Q: Which part of the target does this binder cover?

A: The target is a bacterial phosphohydrolase, and the binder lies across a mostly helical surface where greasy and aromatic side chains sit among many charged ones. The binder uses its first and third helices and its C-terminal tail. No experiment stands behind any of this: the structures and the effects on binding alike are a model's predictions.

Q: Here are the two chains, each numbered from its first residue.
Target: MESWILTSTGRKFCPFSPDMDAVAIEDIAHSLSMQCRYNGHCRVFYSVAEHSVRVSRILPDEYALWGLLHDAAEAYLSDMPRPVKYQLTAFLEYEDALLKQLAAHFGLSWPMPDAVKEADDILLVTELRDIMPPSPRLKEFGVEPLEERIVETLLPQEAKALFLERFGELAG
Starting binder: SAQEAADDARQRALLQRFGRLALNPDSTPQDFADLRRDVLEALDDAGGSHDIGENSLRQIKDHKPGRPY

In silico complex, binder last:
Amino acid sequence: MESWILTSTGRKFCPFSPDMDAVAIEDIAHSLSMQCRYNGHCRVFYSVAEHSVRVSRILPDEYALWGLLHDAAEAYLSDMPRPVKYQLTAFLEYEDALLKQLAAHFGLSWPMPDAVKEADDILLVTELRDIMPPSPRLKEFGVEPLEERIVETLLPQEAKALFLERFGELAG
Amino acid sequence: SAQEAADDARQRALLQRFGRLALNPDSTPQDFADLRRDVLEALDDAGGSHDIGENSLRQIKDHKPGRPY
Repeated sequence: MESWILTSTGRKFCPFSPDMDAVAIEDIAHSLSMQCRYNGHCRVFYSVAEHSVRVSRILPDEYALWGLLHDAAEAYLSDMPRPVKYQLTAFLEYEDALLKQLAAHFGLSWPMPDAVKEADDILLVTELRDIMPPSPRLKEFGVEPLEERIVETLLPQEAKALFLERFGELAG
Repeated sequence: SAQEAADDARQRALLQRFGRLALNPDSTPQDFADLRRDVLEALDDAGGSHDIGENSLRQIKDHKPGRPY
């Protein structure tokens, strides 16, 4: 029996035998806009798509598309929190393999640049300050948040539209 | 190839070692520093072209206490 996902545009995507012809940016934007970060424990809805746009915006132009797409594999494998994911080595292997295929498909360099991981950490501490419950452990992380606060977050349709607009700016 | 399989096995073992360190309450900063060294060595030896766990290895080598996600 073949394992596959029906995507939002009606495509058949097989996560354990991916075919890049079945990958559409519309499906990625849709899926990421419908997924709330932090396993839904943030105080308000905050999508992976909105996060991805924000990461792309703090990066230099040469890394911005990587920033936008750094979580693209989550469109097919879900946003799994690190404490869970790092106990599941098979998941990590498939996620990394899928991300590498997606990177090649969209013309991104491999491996992911360190600047993208650094930007992701900056957004993490910014998001923890502005949309998560307070935690004394944040002081231990040692990364400074952005000065700009996240005041309002986007609804899924708004985040999807913004993600697609950003993709058009960076890929065009 | 046999080299690609050996590289994969080495990288998988490093991912598993991190998982054990992360769950063990007696893990020390030195345990993670040793892991970082071994991950950097494994990534250098493999050259990056056939790494099935490379992105995850690059993340765990810089593990910082207090990161919730």
Where do they meet?

A: The binder's first helix runs along the target's P83, Y86, T89 and E93. Its third helix sits near L92, D96, W110 and K117, and its tail reaches L124, L128, F141 and Y38. Each edit is tried on the best design so far, the template.

Q: Take E to G at position 54, in the third helix. E54 hydrogen-bonds to the target's W110 and packs against P111. What happens?

A: The mutant is less likely to bind, by the model, so the template stays as it is. G54 has no reliably predicted placement. Glycine has no side chain to replace those two contacts, which probably explains the drop.

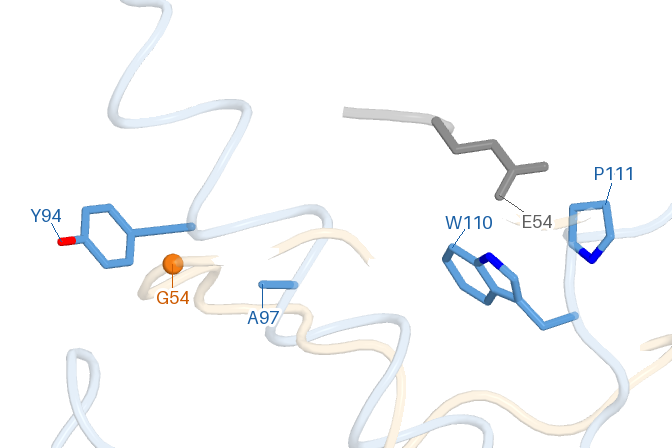
E to G at position 54, laid onto the earlier pose, with the old side chain gray, the new residue orange and the target's Y94, A97, W110 and P111 blue. Each close-up shows one of several predicted models, with close polar atoms joined by dashes; a bond that most other predictions lack is treated as absent in the text.

Q: Next is P to R at position 65, in the tail. P65 only grazes the target's E140 and F141. Does an arginine do more there?

A: By the model, this mutant too is less likely to bind, and P65 stays. The arginine's position is not predicted with any confidence. A positive charge near E140 sounds reasonable, so the contacts don't explain the loss.

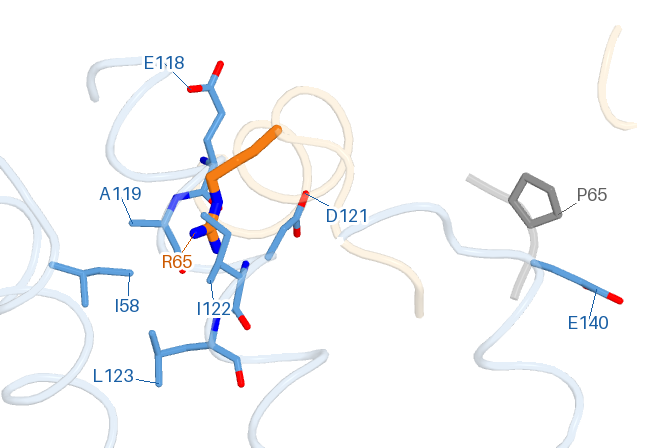
P to R at position 65, laid onto the earlier pose, near the target's I58, E118, A119, D121, I122, L123 and E140.

Q: Now three edits together: S to A at position 56, Q to Y at position 59 and G to A at position 66. S56 packs on the target's L92 and hydrogen-bonds to D96, Q59 hydrogen-bonds to R82 and Y86, and G66 has only slight contact with R137 and E140.

A: The model rates this mutant far more likely to bind, and all three edits go into the template. The whole pose shifts. A56 has no steady contact, Y59 packs on L92 and D96 and hydrogen-bonds to D96, and A66 packs on E140. L23 now packs on P83 and Y86, while E54 loses its bond to W110. The new greasy contacts may help, but the edits arrive together, so none earns the credit alone.

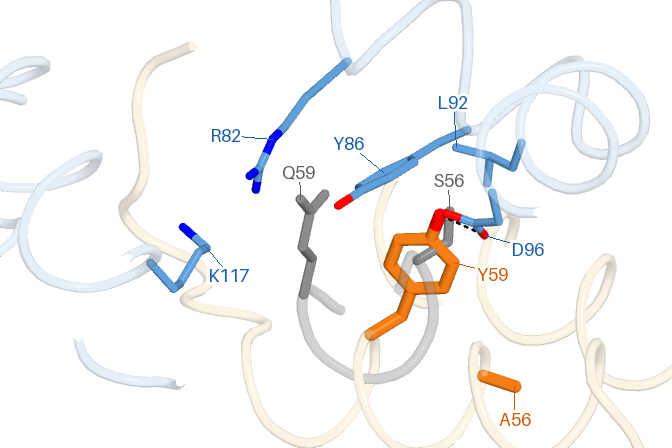
S to A at position 56 and Q to Y at position 59, with the target's R82, Y86, L92, D96 and K117.

Q: One of those can be tested by itself: A back to G at position 66, where A66 packs on the target's E140.

A: This mutant is about as likely to bind as the template, by the model, and A66 stays. G66 just brushes F141. The earlier gain therefore doesn't seem to hang on the alanine.

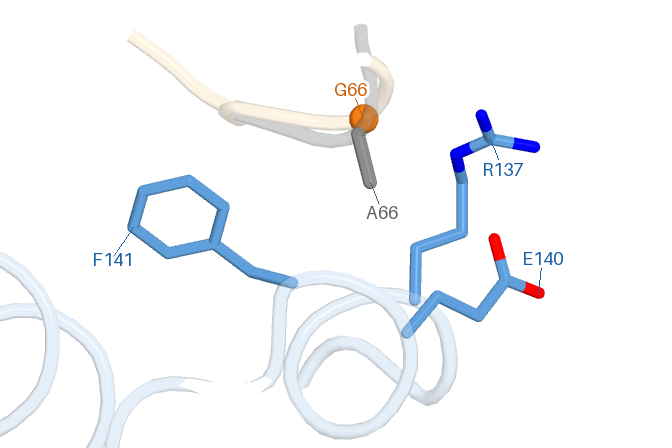
A to G at position 66, with the target's R137, E140 and F141.

Q: In the first helix, try Q to L at position 16. Q16 lightly touches the target's T89.

A: It is far less likely to bind, by the model, and Q16 stays. The leucine gets no dependable placement. So little contact was there to lose that the interface doesn't account for a drop this large.

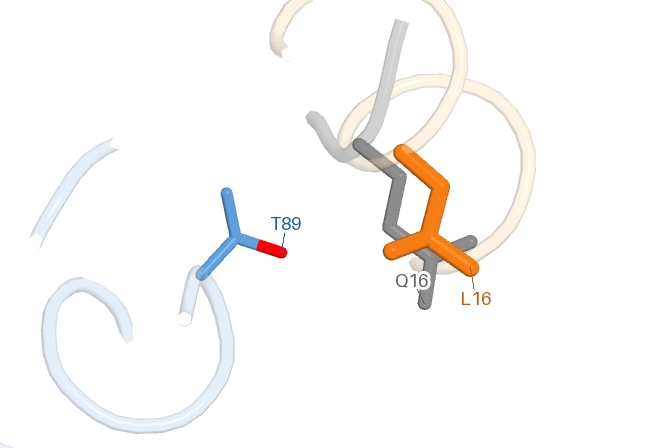
Q to L at position 16, laid onto the earlier pose, beside the target's T89.

Q: Y69 is the binder's last residue, packed on the target's Y38, L128 and M132. What about Y to N at position 69?

A: Far less likely to bind, the model says, so the tyrosine is kept. N69 has no clear predicted position. Asparagine is smaller, polar and without an aromatic ring, so it is probably a poor cover for that greasy patch.

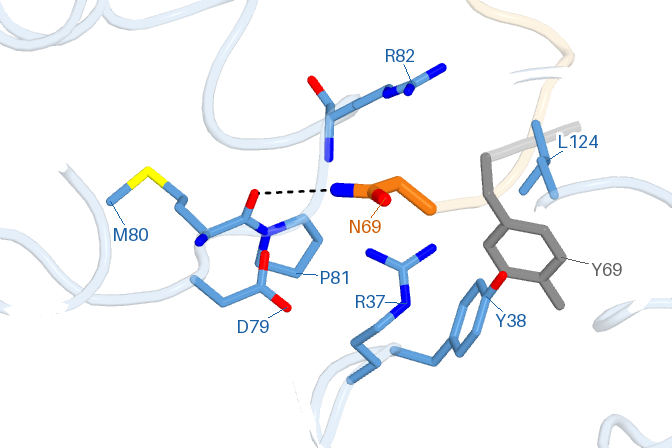
Y to N at position 69, with the target's R37, Y38, D79, M80, P81, R82 and L124.

Q: L23 packs on the target's P83, Y86 and Q87. Would a larger greasy residue serve, with L to F at position 23?

A: By the model, the mutant is far less likely to bind, and L23 remains. The phenylalanine can't be placed with confidence. Its bulk may be too much for this spot.

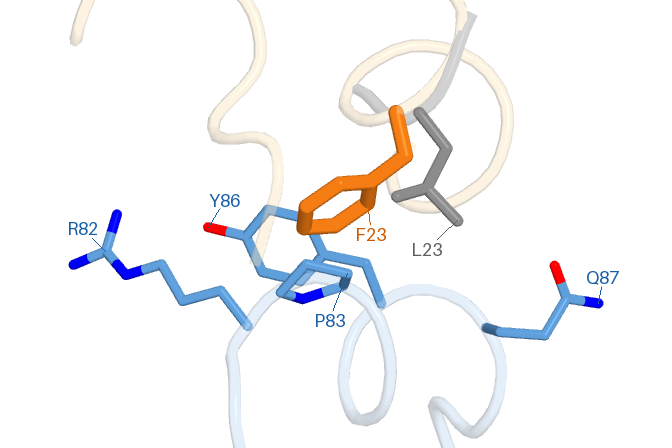
L to F at position 23, laid onto the earlier pose, with the target's R82, P83, Y86 and Q87.

Q: R67 forms a salt bridge with the target's D121 and packs on R82, L124 and F141, though it also sits near the like charges of R82 and K117. How does R to K at position 67 fare?

A: The model makes it far less likely to bind, and the template is unchanged. K67 finds no trusted position, even though lysine keeps the positive charge. Charge alone is apparently not enough; arginine's larger, flatter end may matter too.

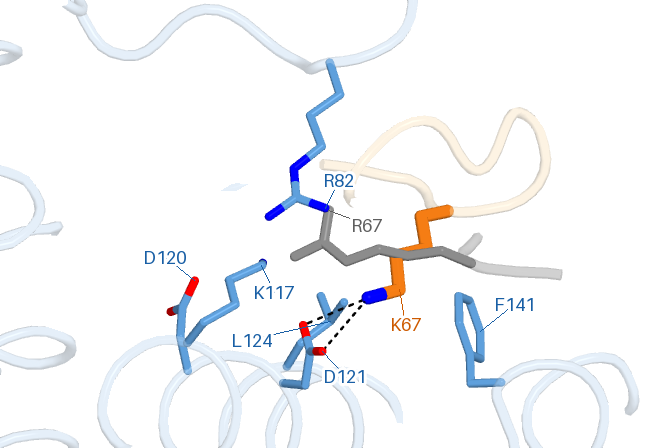
R to K at position 67, with the target's R82, K117, D120, D121, L124 and F141.

Q: And R to A at position 67, which removes the charge, and with it the like-charge clash, along with the salt bridge and most of the packing?

A: Again far less likely to bind, by the model, so R67 stays. A67 touches only F141. Elsewhere R58 gains a salt bridge with D96 and N55 a hydrogen bond to it, while I52 loses E93. Those gains don't appear to make up for losing the arginine's contacts.

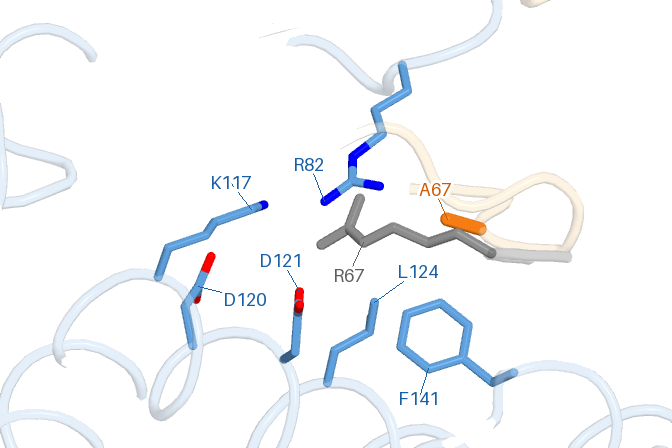
R to A at position 67, with the target's R82, K117, D120, D121, L124 and F141.

Q: Three at once: Y to F at position 59, R to H at position 67 and P to A at position 68. Y59 packs on and hydrogen-bonds to the target's D96, R67 has the contacts already described, and P68 packs on L128 and F141.

A: This mutant is far less likely to bind, by the model, and nothing carries forward. None of the three new residues has a well-defined placement. Losing R67 could be enough, given the other edits there, but this bundle can't divide the blame.

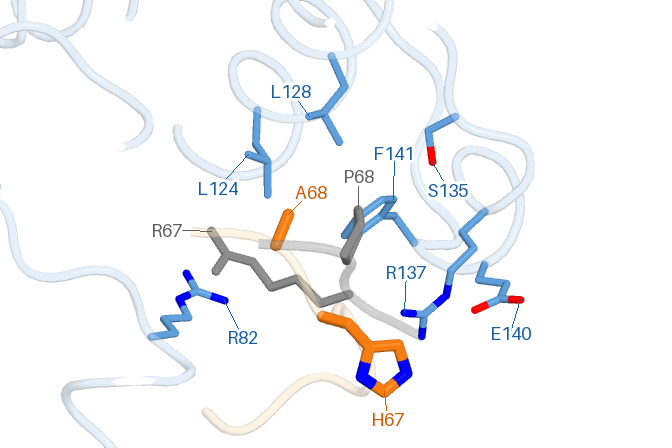
R to H at position 67 and P to A at position 68, with the target's R82, L124, L128, S135, R137, E140 and F141.

Q: Back to the last residue, with Y to K at position 69. Y69 still packs on the target's Y38, L128 and M132.

A: The model calls it far less likely to bind, and Y69 is kept. The lysine has no settled position. Like asparagine, it lacks an aromatic ring to lay against those side chains, which is a plausible reason.

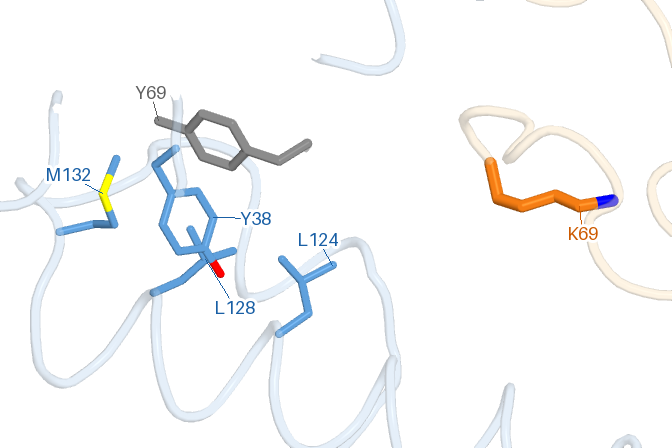
Y to K at position 69, laid onto the earlier pose, with the target's Y38, L124, L128 and M132.

Q: Another trio: R to E at position 12, L to F at position 23 and R to K at position 67. R12 packs on and forms a salt bridge with the target's E93; L23 and R67 hold their usual contacts.

A: It is far less likely to bind, by the model, so the template stands. None of the new side chains is placed with confidence. E12 would put a negative charge near E93, which is unlikely to help, but the other two edits each bring a large drop alone, so R12's share is unknown.

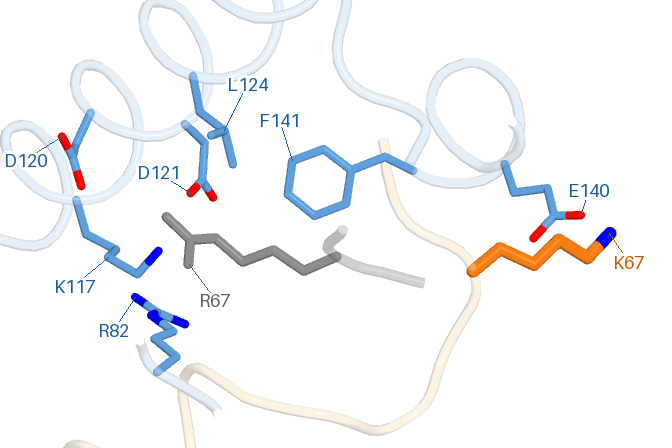
R to K at position 67, laid onto the earlier pose, with the target's R82, K117, D120, D121, L124, E140 and F141.

Q: Position 56 holds an alanine with no steady contact to the target. What does A to V there do?

A: The mutant is more likely to bind, by the model, and V56 joins the template. Valine has no steady target contact either. R58 gains a salt bridge with D96, while L15 loses L92 and Y69 loses M132. The new salt bridge may contribute, but the contacts don't fully explain the gain.

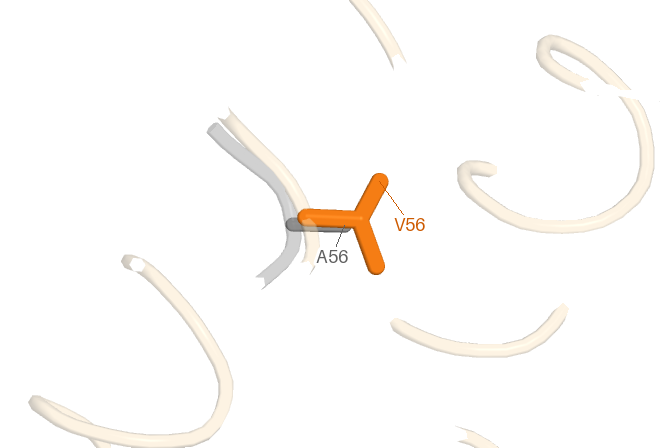
A to V at position 56, where no target residue is close enough to be drawn.

Q: On that template, Y59 packs on and hydrogen-bonds to the target's D96. Now Y to Q at position 59, which restores the starting residue.

A: This one is far more likely to bind, by the model, and Q59 is carried forward. It packs on L92. Around it, L15 regains L92, the side chain of N55 hydrogen-bonds to L92's backbone, and R58 packs on W110. Perhaps the smaller glutamine leaves its neighbors more room.

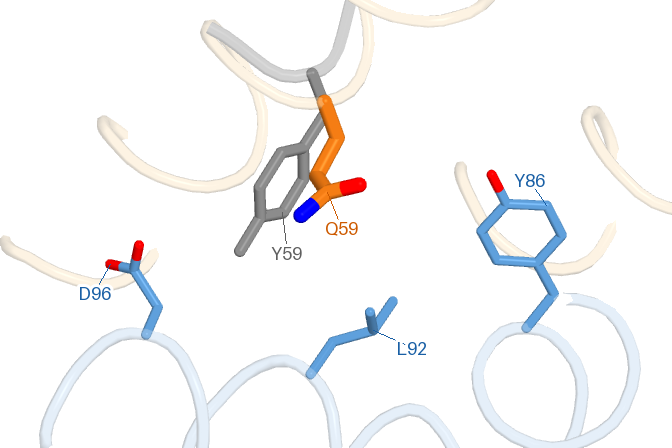
Y to Q at position 59, with the target's Y86, L92 and D96.

Q: L23 still packs on the target's P83, Y86 and Q87. Suppose it turns polar, L to N at position 23?

A: The model sees about the same likelihood of binding, so L23 stays. N23 packs on P83 and Y86, and its side chain hydrogen-bonds to P83's backbone. That bond may offset the lost greasy contact.

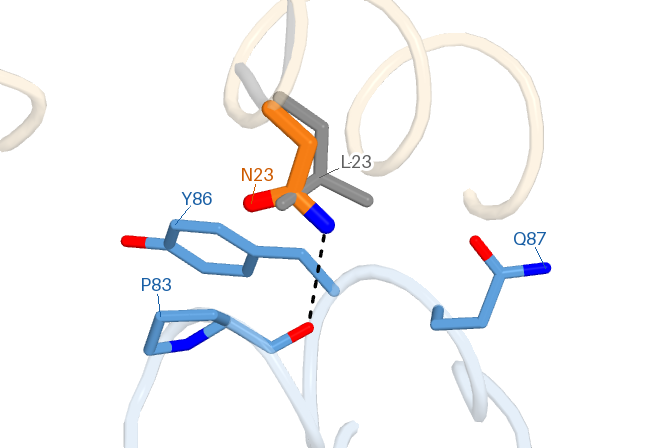
L to N at position 23, with the target's P83, Y86 and Q87.

Q: The opposite swap is N to L at position 55. N55 packs on the target's D96, and its side chain hydrogen-bonds to the backbone of L92.

A: No real change in the likelihood of binding, by the model, and N55 is kept. L55 packs on both L92 and D96. Greasy packing on L92 seems to stand in for the hydrogen bond.

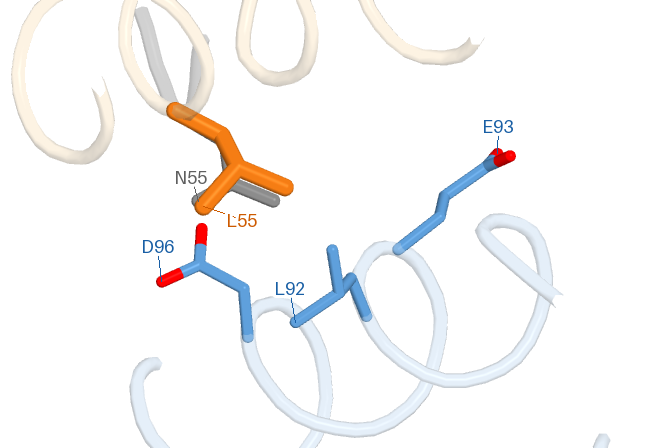
N to L at position 55, with the target's L92, E93 and D96.

Q: What about a charge in the tail, A to E at position 66? A66 lies at the edge of the target's R137, E140 and F141.

A: The model again finds the mutant about as likely to bind, and A66 stays. E66 makes the same slight contacts. Attraction to R137 and repulsion from E140 may roughly cancel.

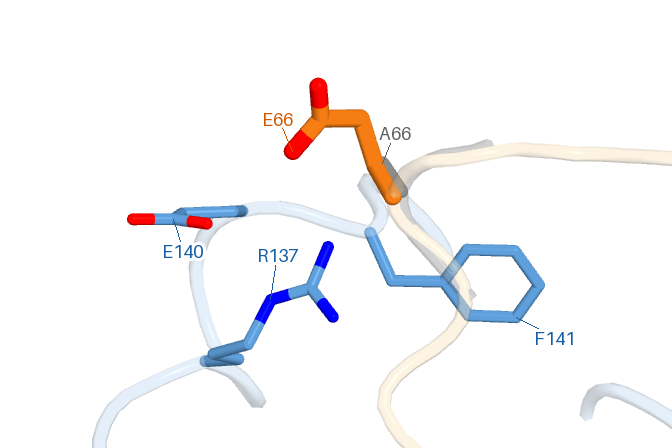
A to E at position 66, with the target's R137, E140 and F141.

Q: One more trio: F to M at position 18, L to V at position 23 and R to M at position 58. F18 packs on the target's Y86, L23 on P83, Y86 and Q87, and R58 forms a salt bridge with D96 and packs on W110 and P111.

A: It is far less likely to bind, by the model, and none of it is kept. M18 still packs on Y86, but V23 reaches only P83, and M58 packs on K117 instead. Losing R58's salt bridge may hurt, though the edits can't be separated.

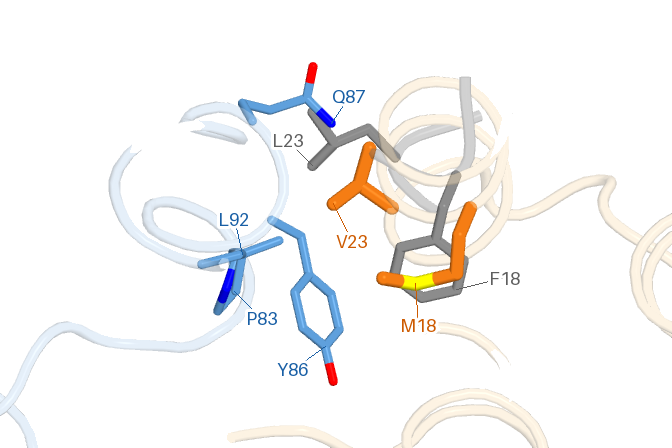
F to M at position 18 and L to V at position 23, with the target's P83, Y86, Q87 and L92.

Q: Which design is the overall best?

A: It is the template carrying V56, Q59 and A66. Since position 59 is back to its original glutamine, only S to V at position 56 and G to A at position 66 separate it from the start. By the model it is far more likely to bind than the starting design.
Final binder: SAQEAADDARQRALLQRFGRLALNPDSTPQDFADLRRDVLEALDDAGGSHDIGENVLRQIKDHKPARPY

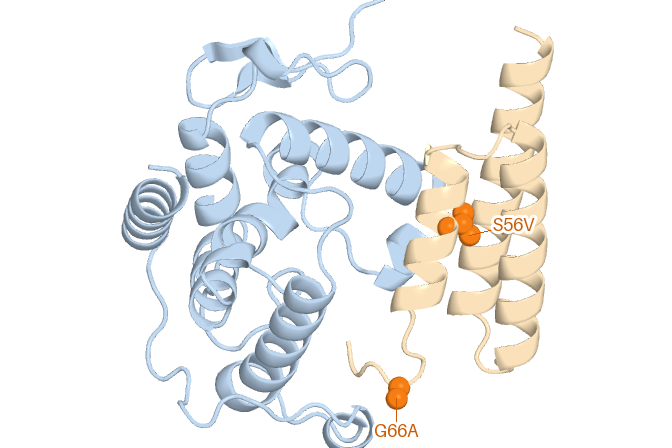
The whole final complex, with the target pale blue, the binder pale orange and the side chains that differ from the start shown as orange spheres.

Q: So what does this target want from a binder?

A: The predictions favor an arginine at position 67, bridging to the target's D121 and packing on L124 and F141; neither lysine nor alanine replaces it. They favor a tyrosine at position 69, over Y38 and L128, where asparagine and lysine both do badly. At position 23, leucine or asparagine suits P83 and Y86, but phenylalanine is best avoided.

In the third helix, valine beats alanine at position 56, and with that valine in place, glutamine beats tyrosine at position 59. Position 55 accepts a polar or a greasy residue beside L92, and position 66 takes glycine, alanine or glutamate. Leucine at position 16 and arginine at position 65 are to be avoided, though the contacts don't say why. Glycine at position 54 also did worse, but that was in the starting pose.

R12 beside E93 and R58 beside D96 make sensible charge pairs, yet both were changed only alongside other edits, so their importance remains an inference.